A nanobody against a Rhodococcus flavin reductase family protein

The target was a flavin reductase family protein from Rhodococcus.

Target sequence: MAAWATGCAVITAEHAGEKVAMVCNSFNAVSLDPLLVSWCAARTSSSIEAWSEVTSWAVHILAEDQQALVEKFSRKGADKFADIDTFTGTNGAPLLDGCSVVLECDTWRRYDGGDHIILVGEVNTLTVNSRKSLVQADGQFLSR

Starting nanobody, numbered sequentially rather than by an antibody scheme: EVQLVESGGGLVQAGGSLRLSCVASGIPVRMMFLAWYRQPPGNERDWVATILAKHIVYADSVKGRFTVSRDNAKNTLYLQMNSLEPEDTATYYCWDRWRDIWGQGTLVTVSS

Here is the predicted structure of the unmutated complex.
């Protein structure tokens, strides 16, 4: 039996004129009416000020051939958006092209999660592409 | 135990219509992140449509011809297929993205 794969998501936003991104494995459904999703931002994130303030952001479920974006967005202190094309979503969030699923979200609430901030967002736009998703299981990338 | 079972496939002439069903068990269908996929003979699975809560999105190749709906009382997802073309011939699957659960598929054959 295959182990449950942790969903590999990249969260993007714009804050103070800069694009920010974070790789997360805590993405989850919260509610279906309204449609709410959640994820957790570590308080040690170099972009924690952005995550504490943004009102618009996007969740990207990466496609199977986008493993390099996980590595790029996981590096601390690096210019994460160097050589990455983005476009502006309906809610103003910077979007990555070619992802399996994109959810454009407006912040619903923030909650104290100890060493994390829990961000909850209302999904306003759903985009799906005909691409298999990138998942991470047992330290390895798979597709589904 | 969560399961998905497709039905309603068959042979239909070009220009015809079919409605496929995907019956969910184990949890309410409205709580799922569901998609229709299809696999033409000898080819990979292609995305057809997705439904999450009130959001429904379609592949360009089926927009205007296919409609997704849910019946919560019957715990069933539907795919209404109109104006069928021979290239719509495929095995059709429903999939719950959150749980990575597929149905076994139902075959649709569109004759010219």
């Amino acid at each position: 039996m295959a182990a449950w794969a942790t969903g590999c998501a990249v969260i993007t936003a714009e804050h103070a004129g800069e694009k920010v991104a974070m790789v997360c494995n805590s993405f989850n459904a919260v509610s279906l009416d309204p449609l709410l999703v959640s994820w957790c931002a570590a308080r040690t994130s170099s972009s924690i000020e952005a995550w504490s303030e943004v009102t618009s952001w996007a969740v990207h479920i990466l496609a199977e051939d986008q493993q390099a974006l996980v590595e790029k967005f996981s590096r601390k202190g690096a210019d994460k958006f160097a050589d990455i094309d983005t476009f502006t979503g309906t809610n103003g969030a910077p979007l990555l092209d070619g992802c399996s699923v994109v959810l454009e979200c407006d912040t619903w609430r923030r909650y104290d999660g100890g060493d994390h901030i829990i961000l909850v967002g209302e999904v306003n736009t759903l985009t799906v592409n005909s691409r298999k998703s990138l998942v991470q299981a047992d330290g390895q990338f798979l597709s589904r | 135990e969560v399961q998905l079972v497709e039905s309603g496939g068959g042979l239909v002439q070009a220009g015809g219509s079919l409605r496929l069903s995907c019956v969910a068990s184990g949890i309410p269908v409205r709580m799922m992140f569901l998609a229709w996929y299809r696999q033409p003979p000898g080819n990979e699975r292609d995305w057809v449509a997705t439904i999450l809560a009130k959001h429904i999105v379609y592949a360009d190749s089926v927009k205007g011809r296919f409609t997704v709906s849910r019946d919560n009382a019957k715990n069933t997802l539907y795919l209404q297929m109109n104006s069928l073309e021979p290239e719509d011939t495929a095995t059709y699957y429903c999939w719950d993205r959150w749980r990575d659960i597929w149905g076994q598929g139902t075959l649709v054959t569109v004759s010219s």

All structures and binding outcomes here came from a structure prediction model, and none was measured in the laboratory.

The first candidate, R30L/L52M/V57S, ranked far worse than the starting design, and the model could not place it reliably on the target. In the starting binder, R30 in CDR1 had only grazed target L32. In CDR2, L52 had rested against target L35, and V57 against target L126 and V128. Putting a small, polar serine into that greasy contact may have been costly, but the three changes could not be judged separately.

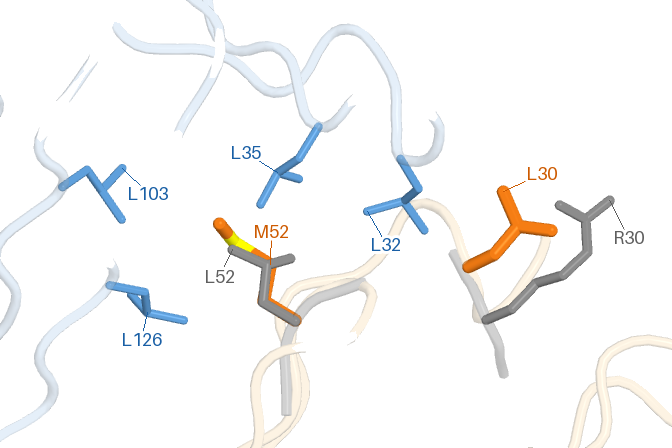
Binder changes L52M and R30L near target L32, L35, L103 and L126, with old side chains in gray, new ones in orange and target residues in blue. The close-ups each come from a single predicted structure, whose polar contacts are dashed; the text counts only contacts that most of the models share.

A53H, in CDR2, ranked worse. The alanine had touched target L35. The histidine kept that contact, reached target D33 and formed a hydrogen bond to the backbone of target L32, but binder H55 lost its hydrogen bond to the backbone of target V123. The larger ring may have nudged the loop out of position, so that new contacts in one place came at a cost in another.

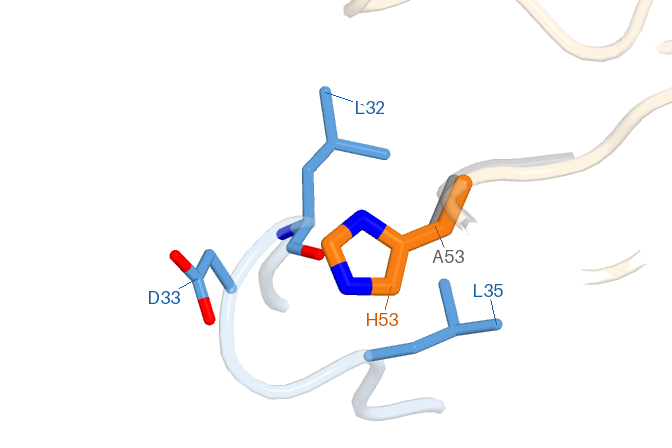
Binder change A53H beside target L32, D33 and L35.

For R97Q, in CDR3, the predicted effect was negative. The arginine had lain against target V101, hydrogen-bonded to target S133 and used its backbone to bond with target R144. Glutamine kept none of this and touched target W4 instead. It was probably unable to fill the space beside V101 as the larger side chain had.

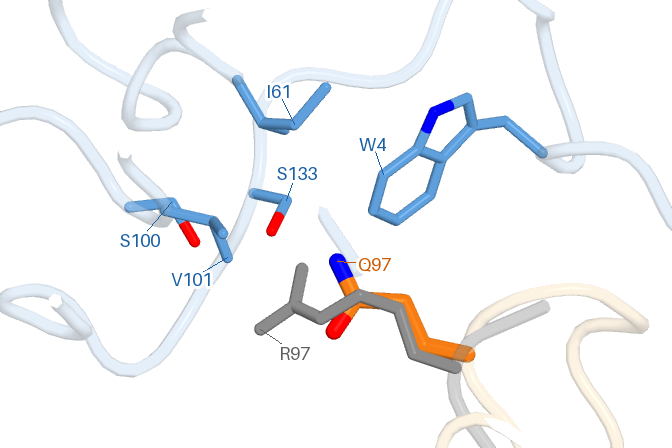
Binder change R97Q with target W4, I61, S100, V101 and S133.

M31Q/F33Y/D100N was much less likely to bind, by the model, which found no convincing arrangement for the pair. In CDR1, M31 had contacted target L32, while F33 had brushed target V101 and L126. In CDR3, D100 had sat against target R144. The candidate added polarity near hydrophobic residues and removed a negative charge near an arginine, and either could have mattered.

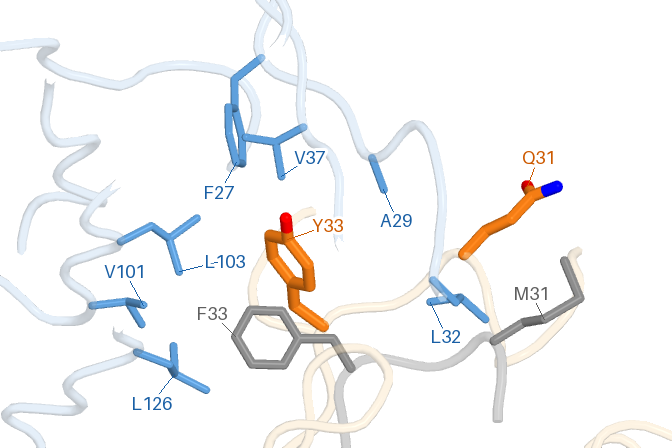
Binder changes F33Y and M31Q among target F27, A29, L32, V101, L103 and L126.

R97T ranked far worse, and its position on the target was uncertain. A short, branched threonine could hardly span the distance that arginine had covered to target V101 and S133. As with glutamine, the likely problem was a loss of reach and bulk.

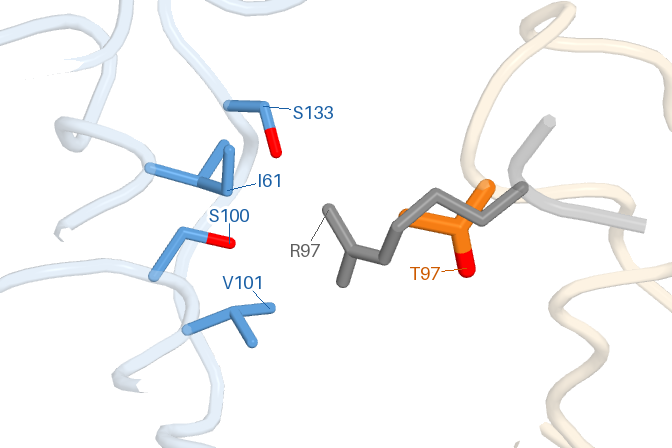
Binder change R97T near target I61, S100, V101 and S133.

The candidate L52M/H55L/W95F was predicted to bind worse. Methionine at binder position 52 kept target L35 and added target L103. H55, in CDR2, had touched target N124 and L126 while bonding to the V123 backbone. Leucine, whose side chain cannot form hydrogen bonds, touched target L35 and L126 instead. Position 95, in CDR3, made no consistent contact with either side chain. More hydrophobic contact was therefore no guarantee of improvement, though the responsible change remained unknown.

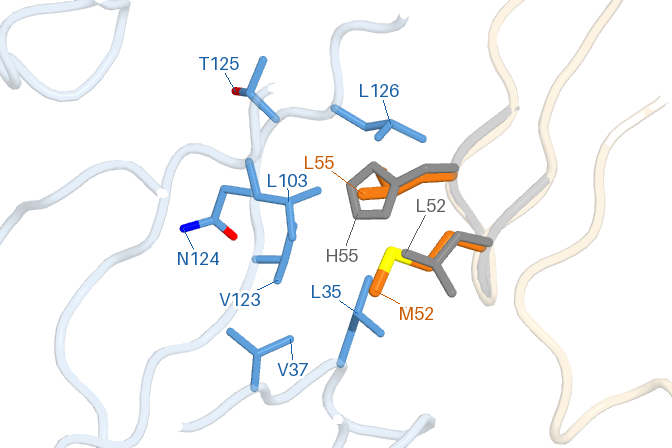
Binder changes H55L and L52M with target L35, L103, V123, N124 and L126.

V57I added just one carbon, and it ranked worse. Isoleucine retained the valine's contacts with target L126 and V128 and also reached target T127. The contacts did not explain the decline, although a snug fit for valine was one possibility.

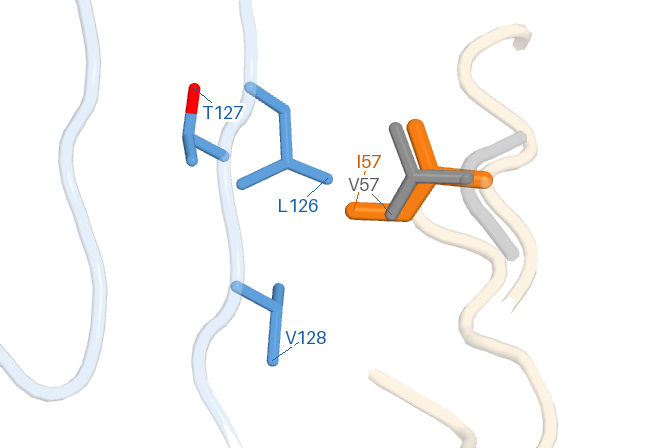
Binder change V57I beside target L126, T127 and V128.

With H55R, the predicted effect was strongly negative, and no reliable complex emerged. Histidine had offered a compact ring that could both lean on target L126 and bond to the V123 backbone. Arginine can donate hydrogen bonds too, but its length and positive charge may have been hard to accommodate against these strands.

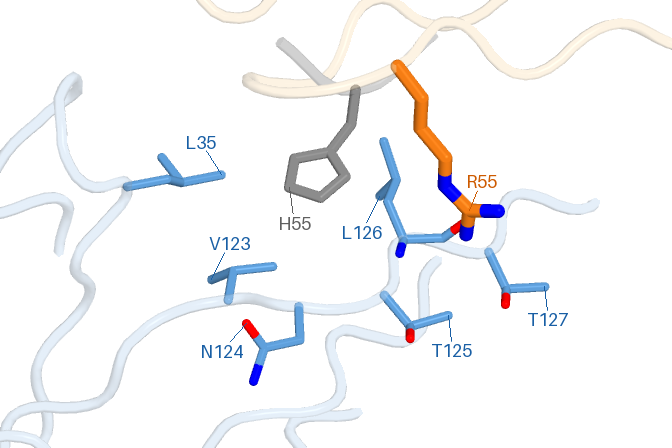
Binder change H55R, laid onto the earlier design's pose, with target L35 and V123 through T127.

F33W/R97G/D100N ranked worse. The binder's new tryptophan settled against target V101, where phenylalanine had made only light contact. Glycine gave up all of the arginine's interactions and merely skimmed target W4, while asparagine stayed by target R144 and also met W4. Binder V57 lost target L126. Emptying position 97 was a plausible cause, though this candidate did not isolate it.

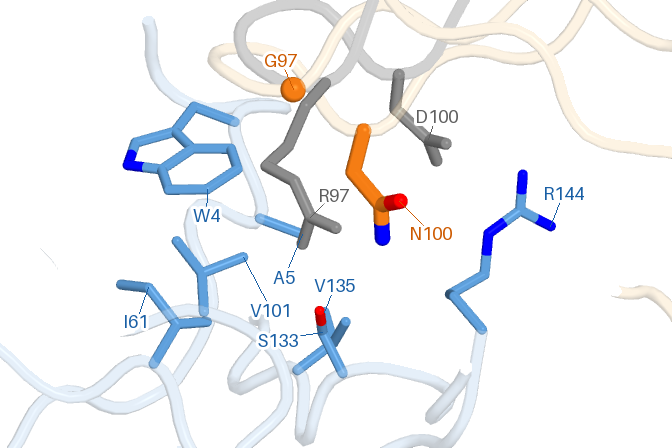
Binder changes R97G and D100N with target W4, A5, I61, V101, S133 and R144.

By the model, M31V/W95F/R97P was far less likely to bind, and its placement could not be trusted. It shortened the binder side chain facing target L32, altered one with no regular target contact, and removed the arginine beside target V101 and S133. Proline also restricts the backbone and lacks an amide hydrogen, which might have disturbed the backbone bond to target R144.

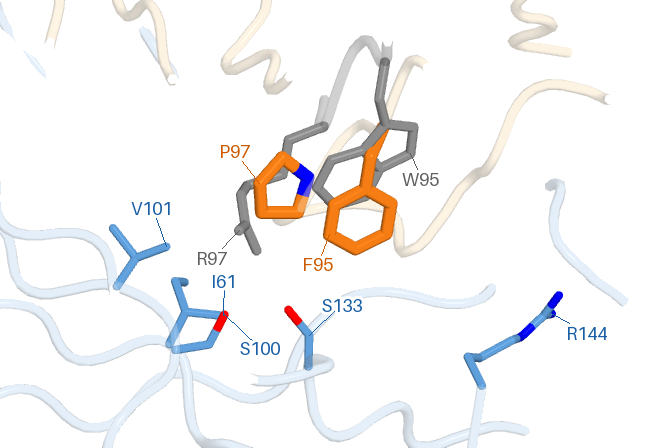
Binder changes R97P and W95F near target I61, S100, V101, S133 and R144.

D100K ranked far worse and gave no dependable complex. The aspartate had been next to the positively charged target R144, so lysine replaced a likely attraction with a likely repulsion. Because this change came alone, it argued directly against putting lysine there.

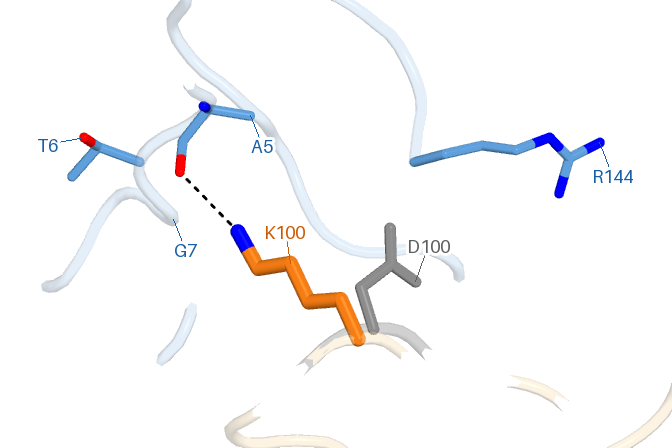
Binder change D100K with target A5, T6, G7 and R144.

R30Y/L52V/D100V was predicted to bind much worse. Tyrosine at binder position 30 was as marginal to target L32 as arginine had been. Valine at 52 still touched target L35, which binder H55 now reached as well. Valine at 100 left target R144 for target A5. Losing a polar partner for R144 may have contributed, alongside the smaller side chain at 52. The starting design was still the running best.

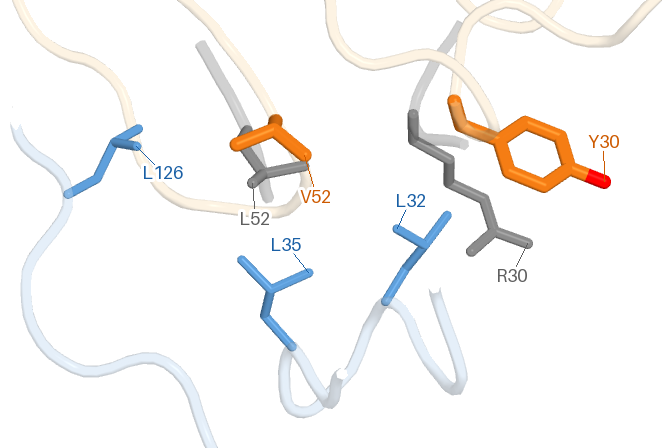
Binder changes L52V and R30Y beside target L32, L35 and L126.

M31E ranked better and became the running best. Glutamate lay against target L32 just as methionine had, so that contact did not explain the gain. Perhaps the position was exposed enough for the carboxylate to stay in water while the carbon stem met the leucine.

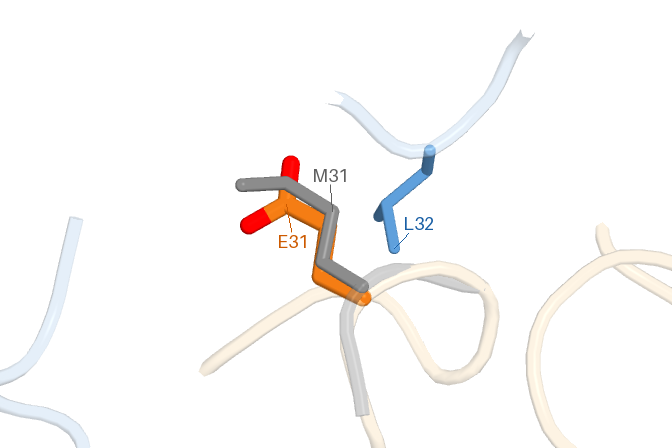
Binder change M31E beside target L32.

Built on that design, E31P/L52F/R99I ranked far worse, with no well-defined position on the target. It removed the glutamate by target L32, put a bulky ring where leucine had fitted against target L35, and replaced a CDR3 arginine that had touched target A2. A stiffened CDR1 or a crowded CDR2 could each have been responsible.

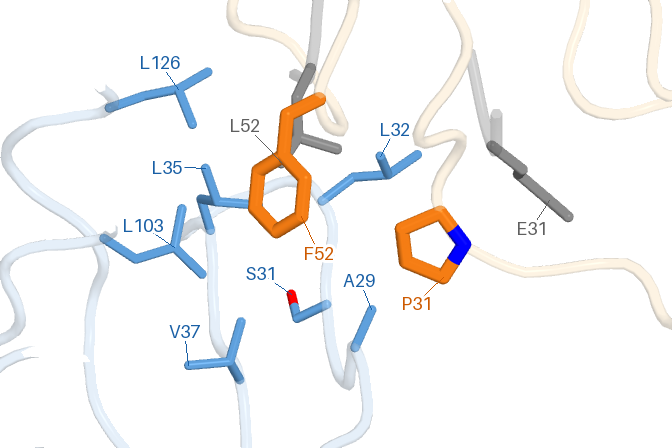
Binder changes L52F and E31P among target A29, S31, L32, L35, L103 and L126.

R97K had a large negative predicted effect, and the model again failed to settle on a complex. In the running best, the arginine hydrogen-bonded to target S100 and S133, lay against V101 and kept its backbone bond to R144. Lysine preserved the charge but lacked the broad, flat end group. This suggested that shape mattered here, and that positive charge alone was not enough.

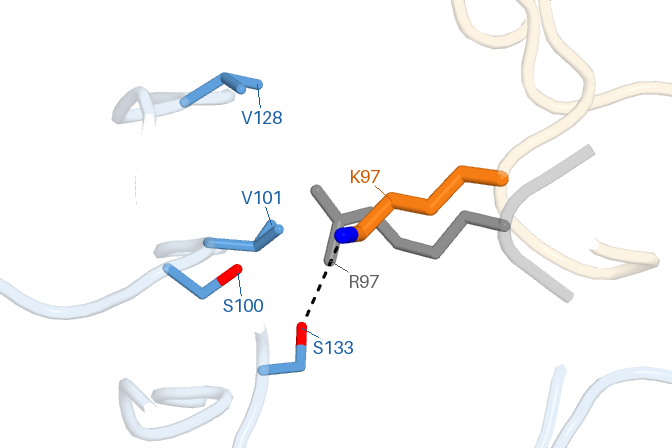
Binder change R97K with target S100, V101, V128 and S133.

E31D/R97Y/D100T was predicted to bind better and took over as the running best. The shorter aspartate only grazed target L32. Tyrosine gave up the arginine's hydrogen bonds and lay against target I61 and V101, a hydrophobic pair well suited to an aromatic ring. At binder position 100, aspartate had formed a salt bridge with target R144. Threonine instead made hydrogen bonds to that residue, including through the backbone, and touched target T6 and V135.

The rest of the interface shifted too. Binder F33 gained firmer contact with target V101. In the framework, Y37 bonded to the backbone of target R131 and W102 met target K132, while H55 in CDR2 lost its bond to target V123. A better seating of CDR3 may have drawn the framework in, but no single change could take the credit.

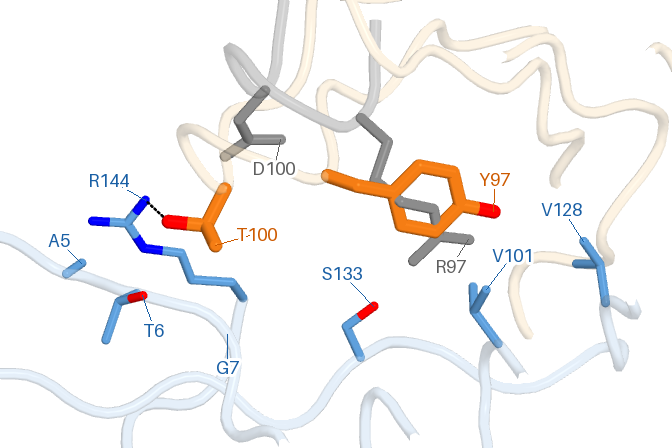
Binder changes R97Y and D100T with target A5, T6, G7, V101, V128, S133 and R144.

F33I, made on this new running best, ranked worse. Phenylalanine had covered target V101 and L126, whereas isoleucine touched target F27. Binder L52 gained target L103, and W98 gained contact and a backbone hydrogen bond with target G7. However, binder Y37 and W47 lost their hydrogen bonds to target R131 and S130, and Y97 lost target I61. The ring had probably helped set the angle at which the whole nanobody sat.

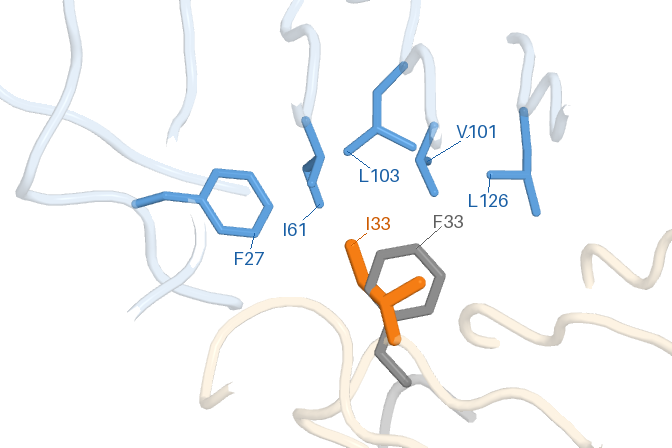
Binder change F33I among target F27, I61, V101, L103 and L126.

The best design overall was thus the one from the E31D/R97Y/D100T candidate, which differed from the start by M31D/R97Y/D100T. It ranked far better than the starting design, although its predicted interface was only moderately confident.

Final nanobody: EVQLVESGGGLVQAGGSLRLSCVASGIPVRDMFLAWYRQPPGNERDWVATILAKHIVYADSVKGRFTVSRDNAKNTLYLQMNSLEPEDTATYYCWDYWRTIWGQGTLVTVSS

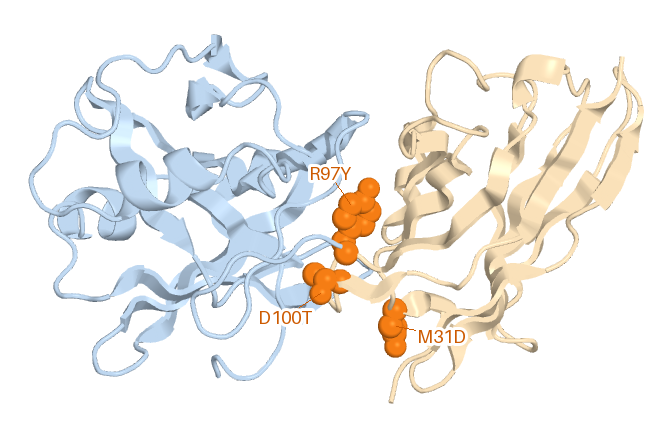
The whole final complex, with the target in pale blue, the binder in pale orange and the side chains that differ from the start as orange spheres.

Taken together, the predictions favored a close fit over the target's hydrophobic strands, with hydrogen bonds at the edges. Binder F33 and Y97 supplied aromatic rings for target I61, V101 and L126, and W98 covered target F27, N28 and A29. In CDR2, leucine at 52 and a small alanine at 53 suited the target loop carrying L32 and L35, while T50, H55 and V57 lay along target L126 and V128. The framework took part through Y37, W47 and W102, against target S130 to K132. The favored designs had a short polar partner for target R144 at binder position 100 and an acidic residue at 31, though the evidence for aspartate at 31, tyrosine at 97 and threonine at 100 came only as a set.

The predictions disfavored larger side chains at binder positions 53, 55 and 57, isoleucine in place of the ring at 33, and lysine facing target R144. At 97 they favored a large side chain with a flat end, tyrosine or arginine, over glutamine, threonine or lysine. Extra contacts were not worth pursuing for their own sake, since several candidates gained them and still ranked worse.